The binder covers a largely helical surface of the phage head completion protein (GPL) from Oscillospiraceae, where aliphatic side chains and tyrosines lie among polar and charged residues.

Target sequence: MKLDIQEILERFALIASLPMEEAVGYTALCSDAAGELTRRLRGTVSENNASRLEPAAASLAYYRYAMYQAANAEDFTVGDITVASGRDDKIRLAREVWMEAEREIADLLSDDGFVFRGVRV

Starting nanobody (VHH): QVQLQESGGGLVQAGGSLRLSCAASGSTSSIFLMGWYRQAPGKQRELVAAIDINGITFYANSVKGRFTISRDNAANTVYLQMNSLKPEDTAVYYCNVITLKGLFPSPQYWGQGTQVTVSS

A model of the two together, with the target as the first chain:
């Protein structure tokens, strides 16, 4: 079974509000998220069920992207700019989206929990 | 740091073909994504095609089916085969490489650009 990295990247770009010209730089992030979910599968997954994983991989990539942005935030101190980024709200919302996506595919995942922080509900 | 050398541009009749090449040199071990952007007069620079180190490709909708991107990882060289060229493909084409630190884009590098002109 093979997840469509271009589809995941396109979904990531939409969630992140990035044009594809910028989003392609995050292909490695998207591929890593896809690989993590694939390693967590409890067994062989049909093609129909594989399409359910792509939105979840994009949500995981976006959550990691949101944390990365917070760590590299551009609060300006030169030239008198205060950027009101809403970083904590973005991270919280990204986590909620990822957690919901994980719940929606929970039937496909094993509970080998070390490679993810979620708890099966 | 990475230096880029583009080649292959020029003047071509509509319906014709060109092949662009871009060779990267310098500190190339972290190059992940290689690609081509273009800028026509009065327009913003836009992505044409990109290819990652694993061969995953991305194309602008306007070039799908006509352009093919490929890379030679050993030579750190990216190619763009442009077929069925149209006057609207006229632009300066820029090679771009993106390096990674971990999973995230690090500095990116741009070529000087090569002119592609498609006459009707």
């Amino acid at each position: 079974m093979k997840l469509d990295i271009q589809e995941i990247l396109e979904r990531f770009a939409l969630i992140a509000s990035l044009p594809m010209e910028e989003a392609v730089g995050y292909t490695a992030l998207c591929s890593d998220a896809a690989g993590e979910l694939t390693r967590r599968l409890r067994g062989t997954v049909s093609e129909n069920n594989a399409s359910r994983l792509e939105p979840a991989a994009a949500s995981l990539a976006y959550y990691r992207y949101a944390m990365y942005q917070a760590a590299n935030a551009e609060d300006f101190t030169v030239g008198d700019i205060t950027v009101a980024s809403g970083r904590d709200d973005k991270i919280r919302l990204a986590r909620e989206v990822w957690m919901e996506a994980e719940r929606e595919i929970a039937d496909l995942l094993s509970d080998d929990g070390f490679v993810f922080r979620g708890v099966r509900v | 740091q990475v230096q880029l050398q583009e080649s292959g541009g020029g003047l071509v009749q509509a319906g014709g073909s060109l092949r662009l090449s871009c060779a990267a040199s310098g500190s190339t071990s972290s190059i992940f994504l290689m690609g081509w952007y273009r800028q026509a007069p009065g327009k913003q620079r836009e992505l044409v095609a990109a290819i990652d180190i694993n061969g995953i490709t991305f194309y602008a909708n306007s070039v799908k089916g006509r352009f093919t991107i490929s890379r030679d990882n050993a030579a750190n060289t990216v190619y763009l085969q442009m077929n069925s060229l149209k006057p609207e493909d006229t632009a300066v084409y820029y090679c771009n490489v993106i390096t990674l630190k971990g999973l995230f884009p690090s500095p990116q590098y741009w070529g000087q650009g090569t002119q592609v002109t498609v006459s009707s």

Numbering runs sequentially along each chain, not by an antibody scheme, and residues belong to the binder unless marked as the target's. Nothing here is measured in a lab: every structure and outcome is computed. Each variant is built on the best design so far, called the baseline, and compared with it.

## Variant 1: T57I and P107A

T57 in CDR2 grazes target Q6, and P107 in CDR3 has no lasting target contact. Is predicted binding tighter, looser or the same with T57I and P107A?

Tighter, and both changes enter the baseline. I57 still only grazes target Q6, A107 gains no partner, and F32 leaves target T27. These contacts do not explain the gain.

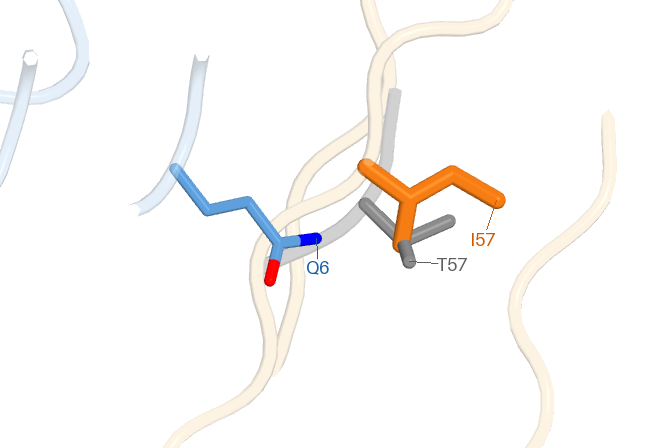
T57I beside target Q6, with the old side chain gray, the new one orange and the target blue. Each close-up shows one of several predicted models, with close polar atoms joined by dashes; the text goes by what most predictions agree on, which may be fewer bonds.

## Variant 2: F32N

F32 in CDR1 rests against target A28. Does F32N help or harm predicted binding?

It helps, and N32 is kept. N32 hydrogen-bonds to target T27, as D52 now does, while framework L47 loses its backbone hydrogen bond to target E21. A polar side chain probably suits the threonine hydroxyl better than a phenyl ring does.

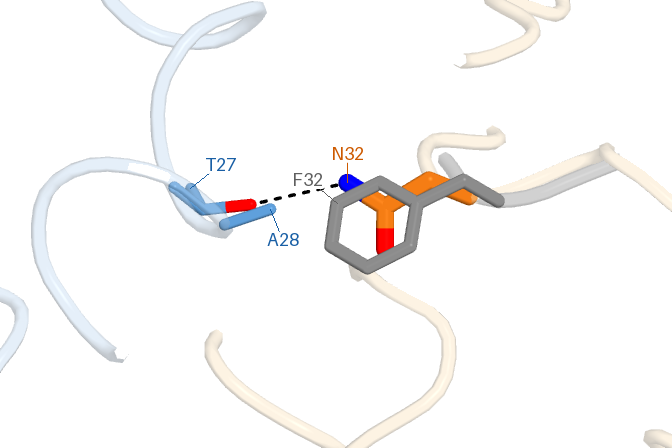
F32N with target T27 and A28.

## Variant 3: L103V and P105V

In CDR3, L103 lies against target A28, L29 and D32, and P105 against target G25 and Y26. Do L103V and P105V push predicted affinity up or down?

Far down, so the baseline stays. V103 keeps the same partners, but V105 loses target Y26, and N32 and D52 stop bonding to target T27. Losing proline's rigidity or leucine's reach may unsettle the loop.

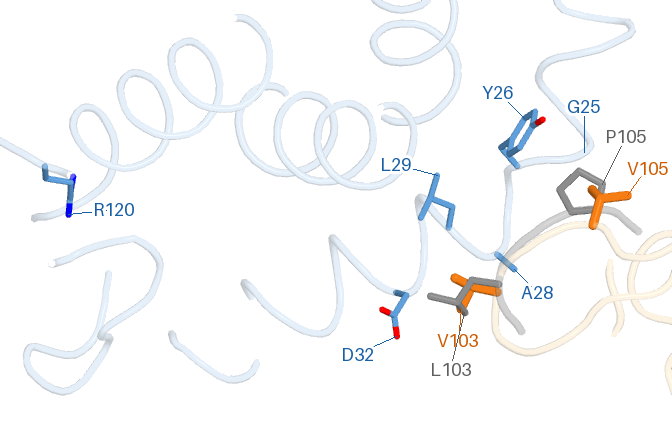
L103V and P105V with target G25, Y26, A28, L29 and D32.

## Variant 4: D52S and F104L

D52 in CDR2 hydrogen-bonds to target T27, while F104 in CDR3 nestles among target Y26, L29 and Y68. What is your verdict on D52S with F104L: tighter, looser or the same?

Looser in the prediction, and neither is kept. S52 only brushes target T27, N32 loses its bond there, and L104 no longer reaches target L29. Either the lost polar contacts or the missing ring could be responsible.

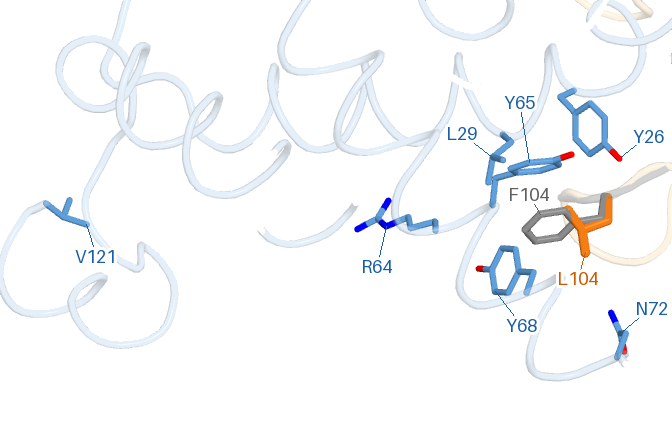
F104L with target residues including Y26, L29 and Y68.

## Variant 5: L33Y

L33 in CDR1 sits against target V24. Plainly put, does L33Y help or harm?

It harms predicted binding badly and is dropped. Y33 still meets target V24, while D52 loses its packing against target T27. That modest difference hardly explains the fall, though the ring may be too bulky here.

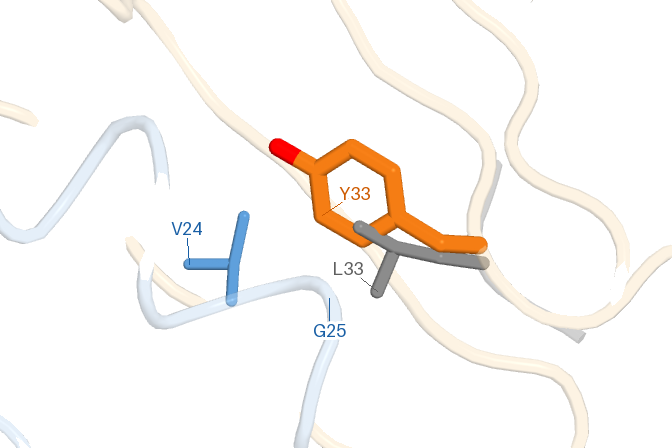
L33Y with target V24 and G25.

## Variant 6: K101R

K101 in CDR3 has no stable contact with the target. Would you expect K101R to move affinity up or down?

Neither way, it seems: the prediction is about level, and K101 stays. Arginine finds no partner either, so the change probably just exchanges positive side chains outside the interface.

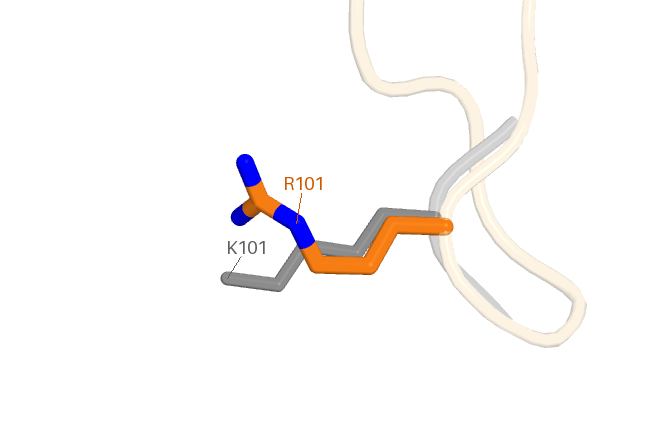
K101R, with no target residue near enough to draw.

## Variant 7: S30G and A107P

Neither S30 in CDR1 nor A107 in CDR3 steadily touches the target. Is binding tighter, looser or the same with S30G and A107P?

Looser, as modelled, so the baseline holds. Neither new residue engages the target, and L47 even regains its bond to target E21, so contacts do not explain the loss. Glycine's flexibility or the restored proline's constraint might alter a loop.

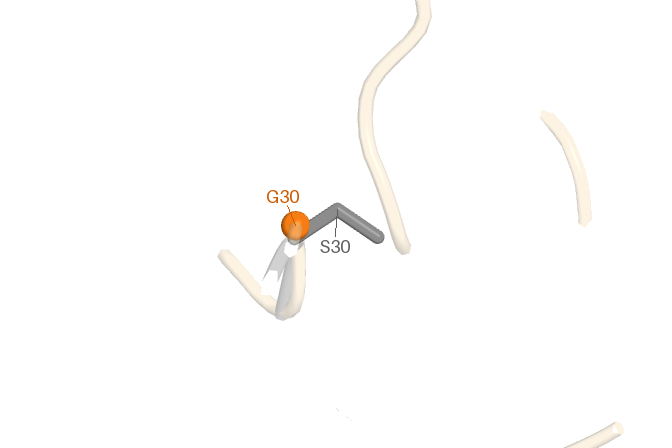
S30G, with no target residue within drawing distance.

## Variant 8: N32H

N32 in CDR1 hydrogen-bonds to target T27. Is N32H a help or a harm?

Neither, really, in the prediction, and N32 stays. Histidine keeps that bond and leans on target A28, while D52 stops packing against target T27. Asparagine and histidine can each donate or accept hydrogen bonds, which may be why they perform alike.

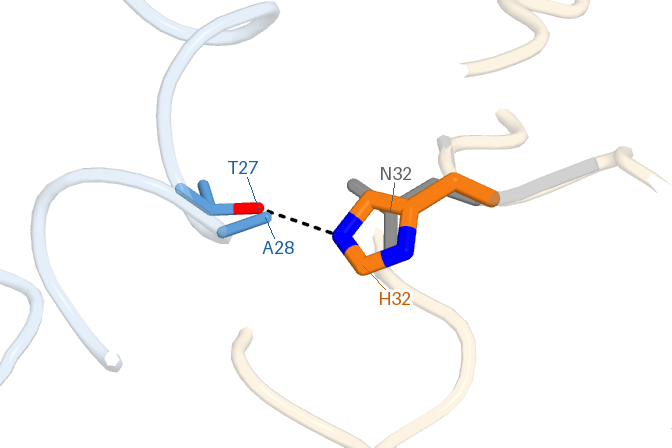
N32H with target T27 and A28.

## Variant 9: I57L and F58D

In the baseline's CDR2, I57 skims target Q6, and F58 lies against target M20 and V24. Do I57L and F58D raise or lower predicted affinity?

They lower it sharply and are discarded. L57 has no lasting contact, D58 meets target I5 and Q6 instead, and N32 and D52 let go of target T27. A charge beside a hydrophobic patch is a plausible cause, though the changes are not separated.

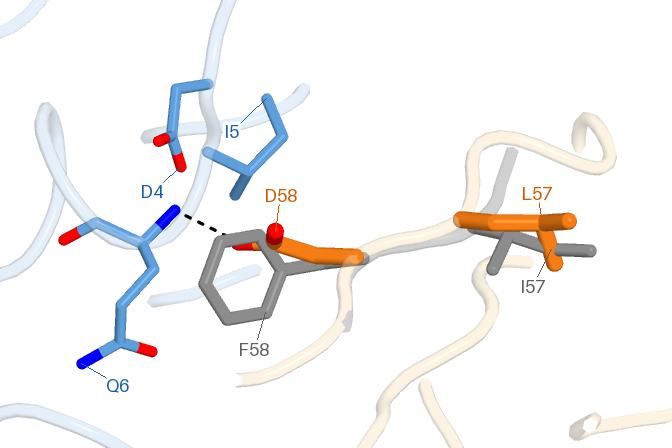
F58D and I57L near target D4, I5 and Q6, with the old binder laid onto the new pose.

## Variant 10: L33V and F58I

L33 in CDR1 and F58 in CDR2 both touch target V24, and F58 also reaches target M20. What is the verdict on L33V with F58I: tighter, looser or the same?

Tighter by prediction, and both join the baseline. V33 only grazes target V24, which A50 now contacts, while I58 settles against target Q6 and L9. L47 regains its backbone bond to target E21, and I56 meets target T27 as N32 and D52 lose their bonds to it. The smaller hydrophobic side chains may let this face seat better, but neither change can take the credit alone.

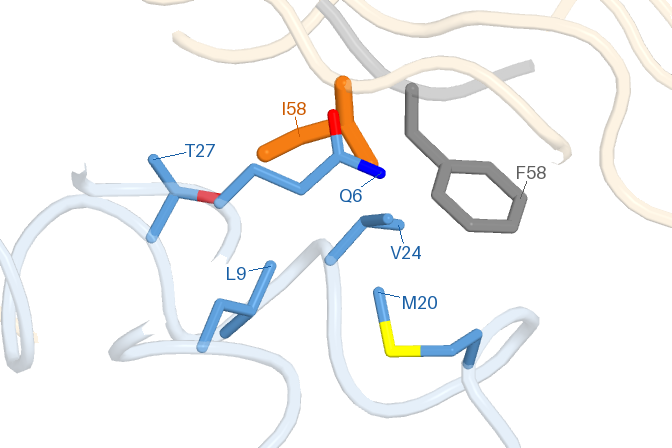
F58I with target Q6, L9, M20, V24 and T27.

## Variant 11: D52Y and I57G

In CDR2, D52 now only brushes target T27, and I57 skims target Q6. Do D52Y and I57G help or harm?

They harm predicted binding and are not kept. Y52 lies across target T27 and A28, while I56 loses target T27. The ring may displace I56, or glycine may slacken CDR2.

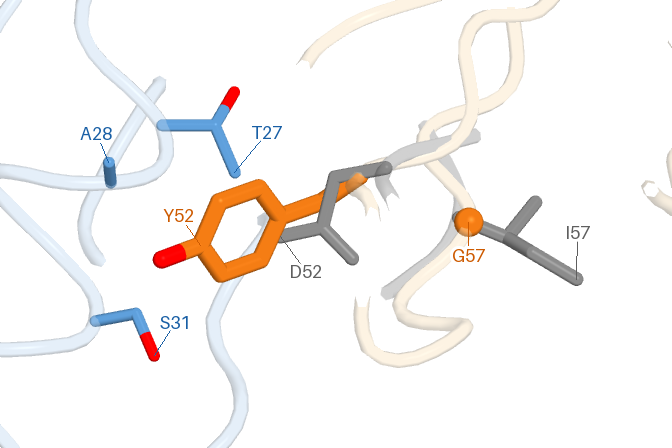
D52Y and I57G with target T27, A28 and S31.

## Variant 12: I57H and F104D

I57 in CDR2 lightly touches target Q6, and F104 in CDR3 contacts target Y26, L29 and Y68. In your view, do I57H and F104D send affinity up or down?

Steeply down in the prediction, leaving the baseline unchanged. H57 has no steady partner. D104 keeps target Y68 and hydrogen-bonds to target N72 but loses target Y26 and L29, and L47 parts from target E21. A carboxylate probably replaces the ring poorly in this hydrophobic site, although I57H may contribute.

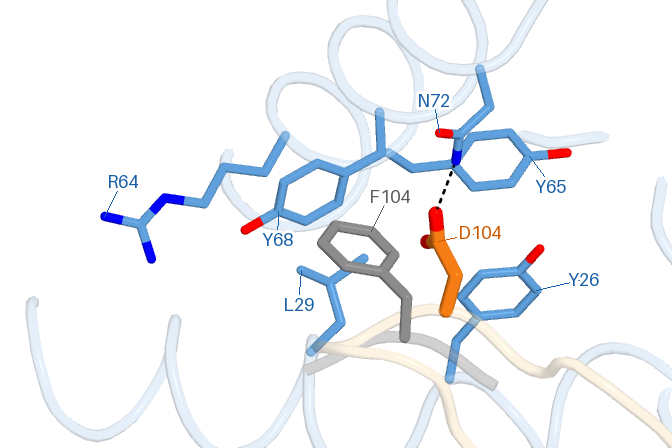
F104D with target residues including Y26, L29, Y68 and N72.

## Variant 13: D52P and P105V

D52 in CDR2 grazes target T27, and P105 in CDR3 covers target G25 and Y26. Do D52P and P105V leave modelled binding tighter, looser or the same?

Much looser, and both are dropped. The binder shifts, with P52 against target T27 and V105 against target E22, G25 and Y26, making a backbone bond to the last. Framework Y37 and L47 lose their hydrogen bonds to target E21. Adding one proline or removing the other may reshape a loop at the expense of that anchor.

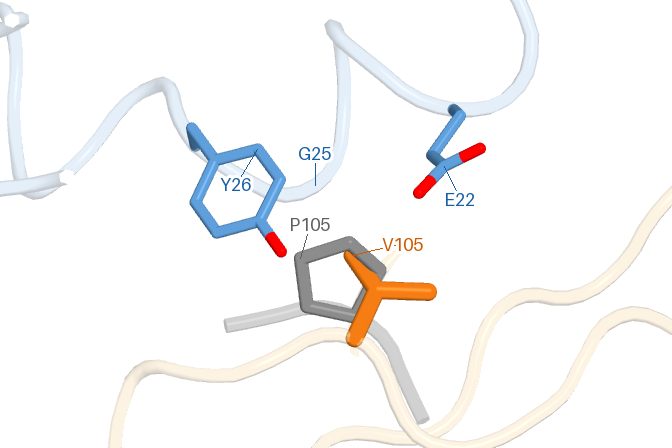
P105V with target E22, G25 and Y26, the old binder overlaid on the new pose.

## Variant 14: Y59L

Y59 in CDR2 makes a backbone hydrogen bond to target Q6. Does Y59L help or harm predicted binding?

Neither to speak of, so Y59 stays. L59 keeps the bond, presumably because it does not need the ring, although L47 and A50 come away from target V24.

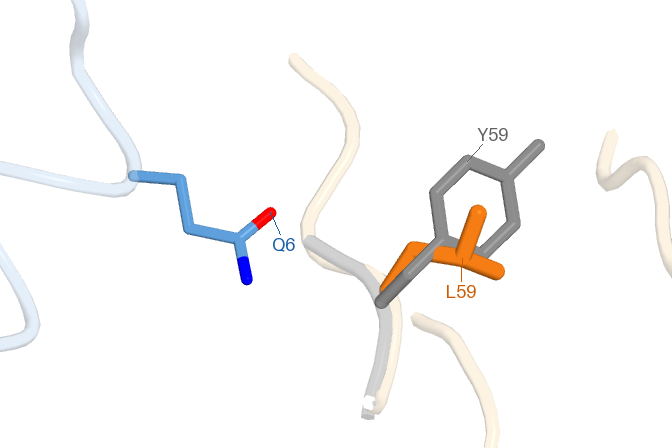
Y59L beside target Q6.

## Variant 15: I56Y and I58T

In CDR2, I56 touches target I5 and T27, and I58 touches target Q6 and L9. Which way do I56Y and I58T push predicted affinity?

Neither way, apparently, and the baseline stands. Y56 contacts target I5 and S31, T58 contacts target Q6 and V24, and D52 closes on target T27. These uncharged replacements may each be tolerated, or their effects may cancel.

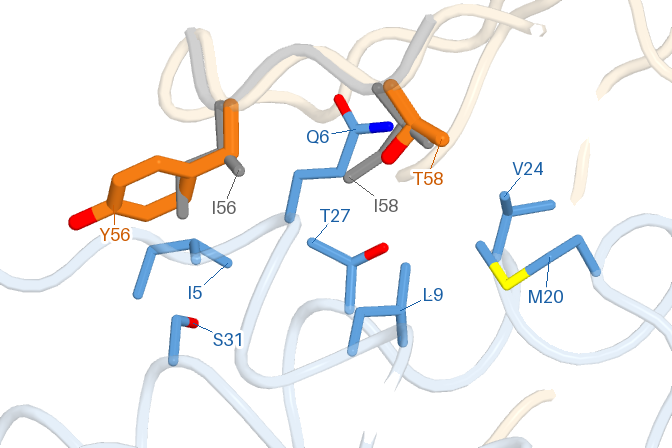
I58T and I56Y with target residues including I5, Q6, L9, V24, T27 and S31.

## Variant 16: I58R

I58 in CDR2 rests on target Q6 and L9. What is your call on I58R: tighter, looser or the same?

Far looser by prediction, so I58 stays. The variant cannot be placed on the target with confidence, leaving its contacts unknown. A long, charged side chain probably fits poorly beside target L9 and M20.

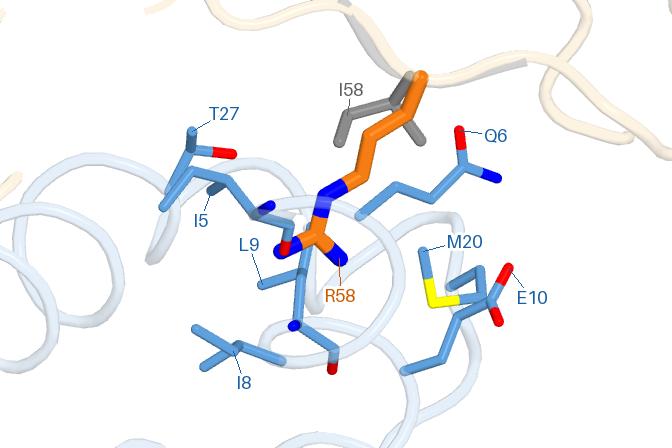
I58R laid onto the earlier design's pose, with target residues including I5, Q6, L9 and M20.

## Variant 17: Y59I

Y59 in CDR2 holds target Q6 by a backbone hydrogen bond. Is Y59I helpful or harmful?

Neither, really: predicted binding is about the same, and Y59 is retained. I59 keeps the bond, while A50 loses target V24. As with leucine, the side chain seems to matter little.

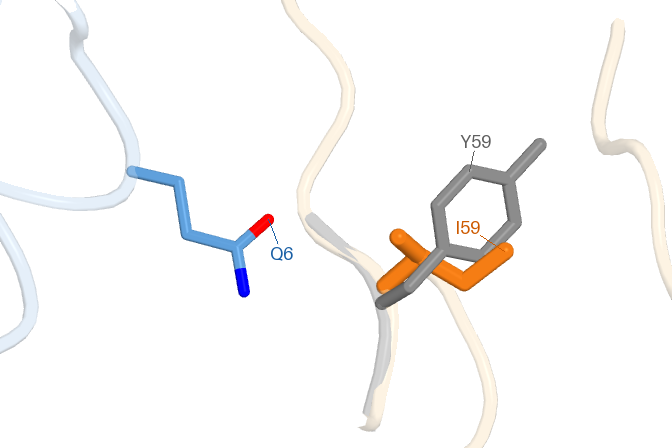
Y59I beside target Q6.

## What this target wants

The best design is variant 10, which carries F32N, L33V, T57I, F58I and P107A. It is predicted to bind far better than the start, with a confidently modelled interface.

Final sequence: QVQLQESGGGLVQAGGSLRLSCAASGSTSSINVMGWYRQAPGKQRELVAAIDINGIIIYANSVKGRFTISRDNAANTVYLQMNSLKPEDTAVYYCNVITLKGLFPSAQYWGQGTQVTVSS

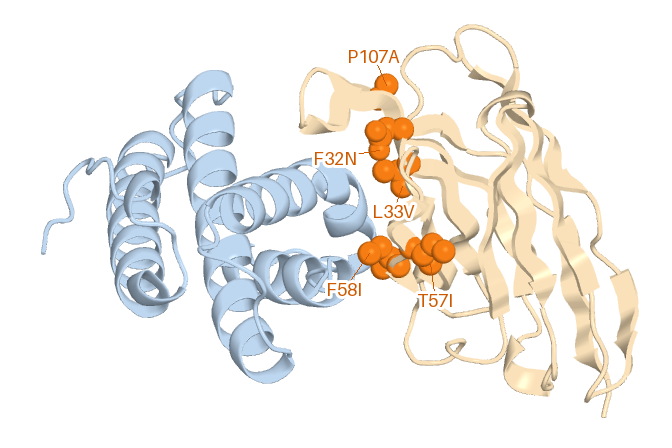
The final complex, with the target pale blue, the binder pale orange and side chains that differ from the start as orange spheres.

The predictions favor a mostly hydrophobic face, with framework Y37 and L47 hydrogen-bonded to target E21. In CDR3, L103 covers target A28, L29 and D32, the ring of F104 meets target Y26, L29 and Y68, and P105 lies over target G25 and Y26, with I98 also on the glycine. In CDR2, A50 meets target V24, I56 meets target I5 and T27, and I58 meets target Q6 and L9.

They favor an uncharged side chain at binder position 58 and a modest aliphatic one at 33, with isoleucine and valine the best pairing tried. At 32, asparagine or histidine is preferred to phenylalanine, although the bond to target T27 is absent from the final design. Position 59 keeps its backbone bond to target Q6 with tyrosine, leucine or isoleucine.

The predictions argue against charge at 58 and a bulky ring at 33. Replacing D52, F104 or P105 also looks risky, though that evidence comes only from paired changes.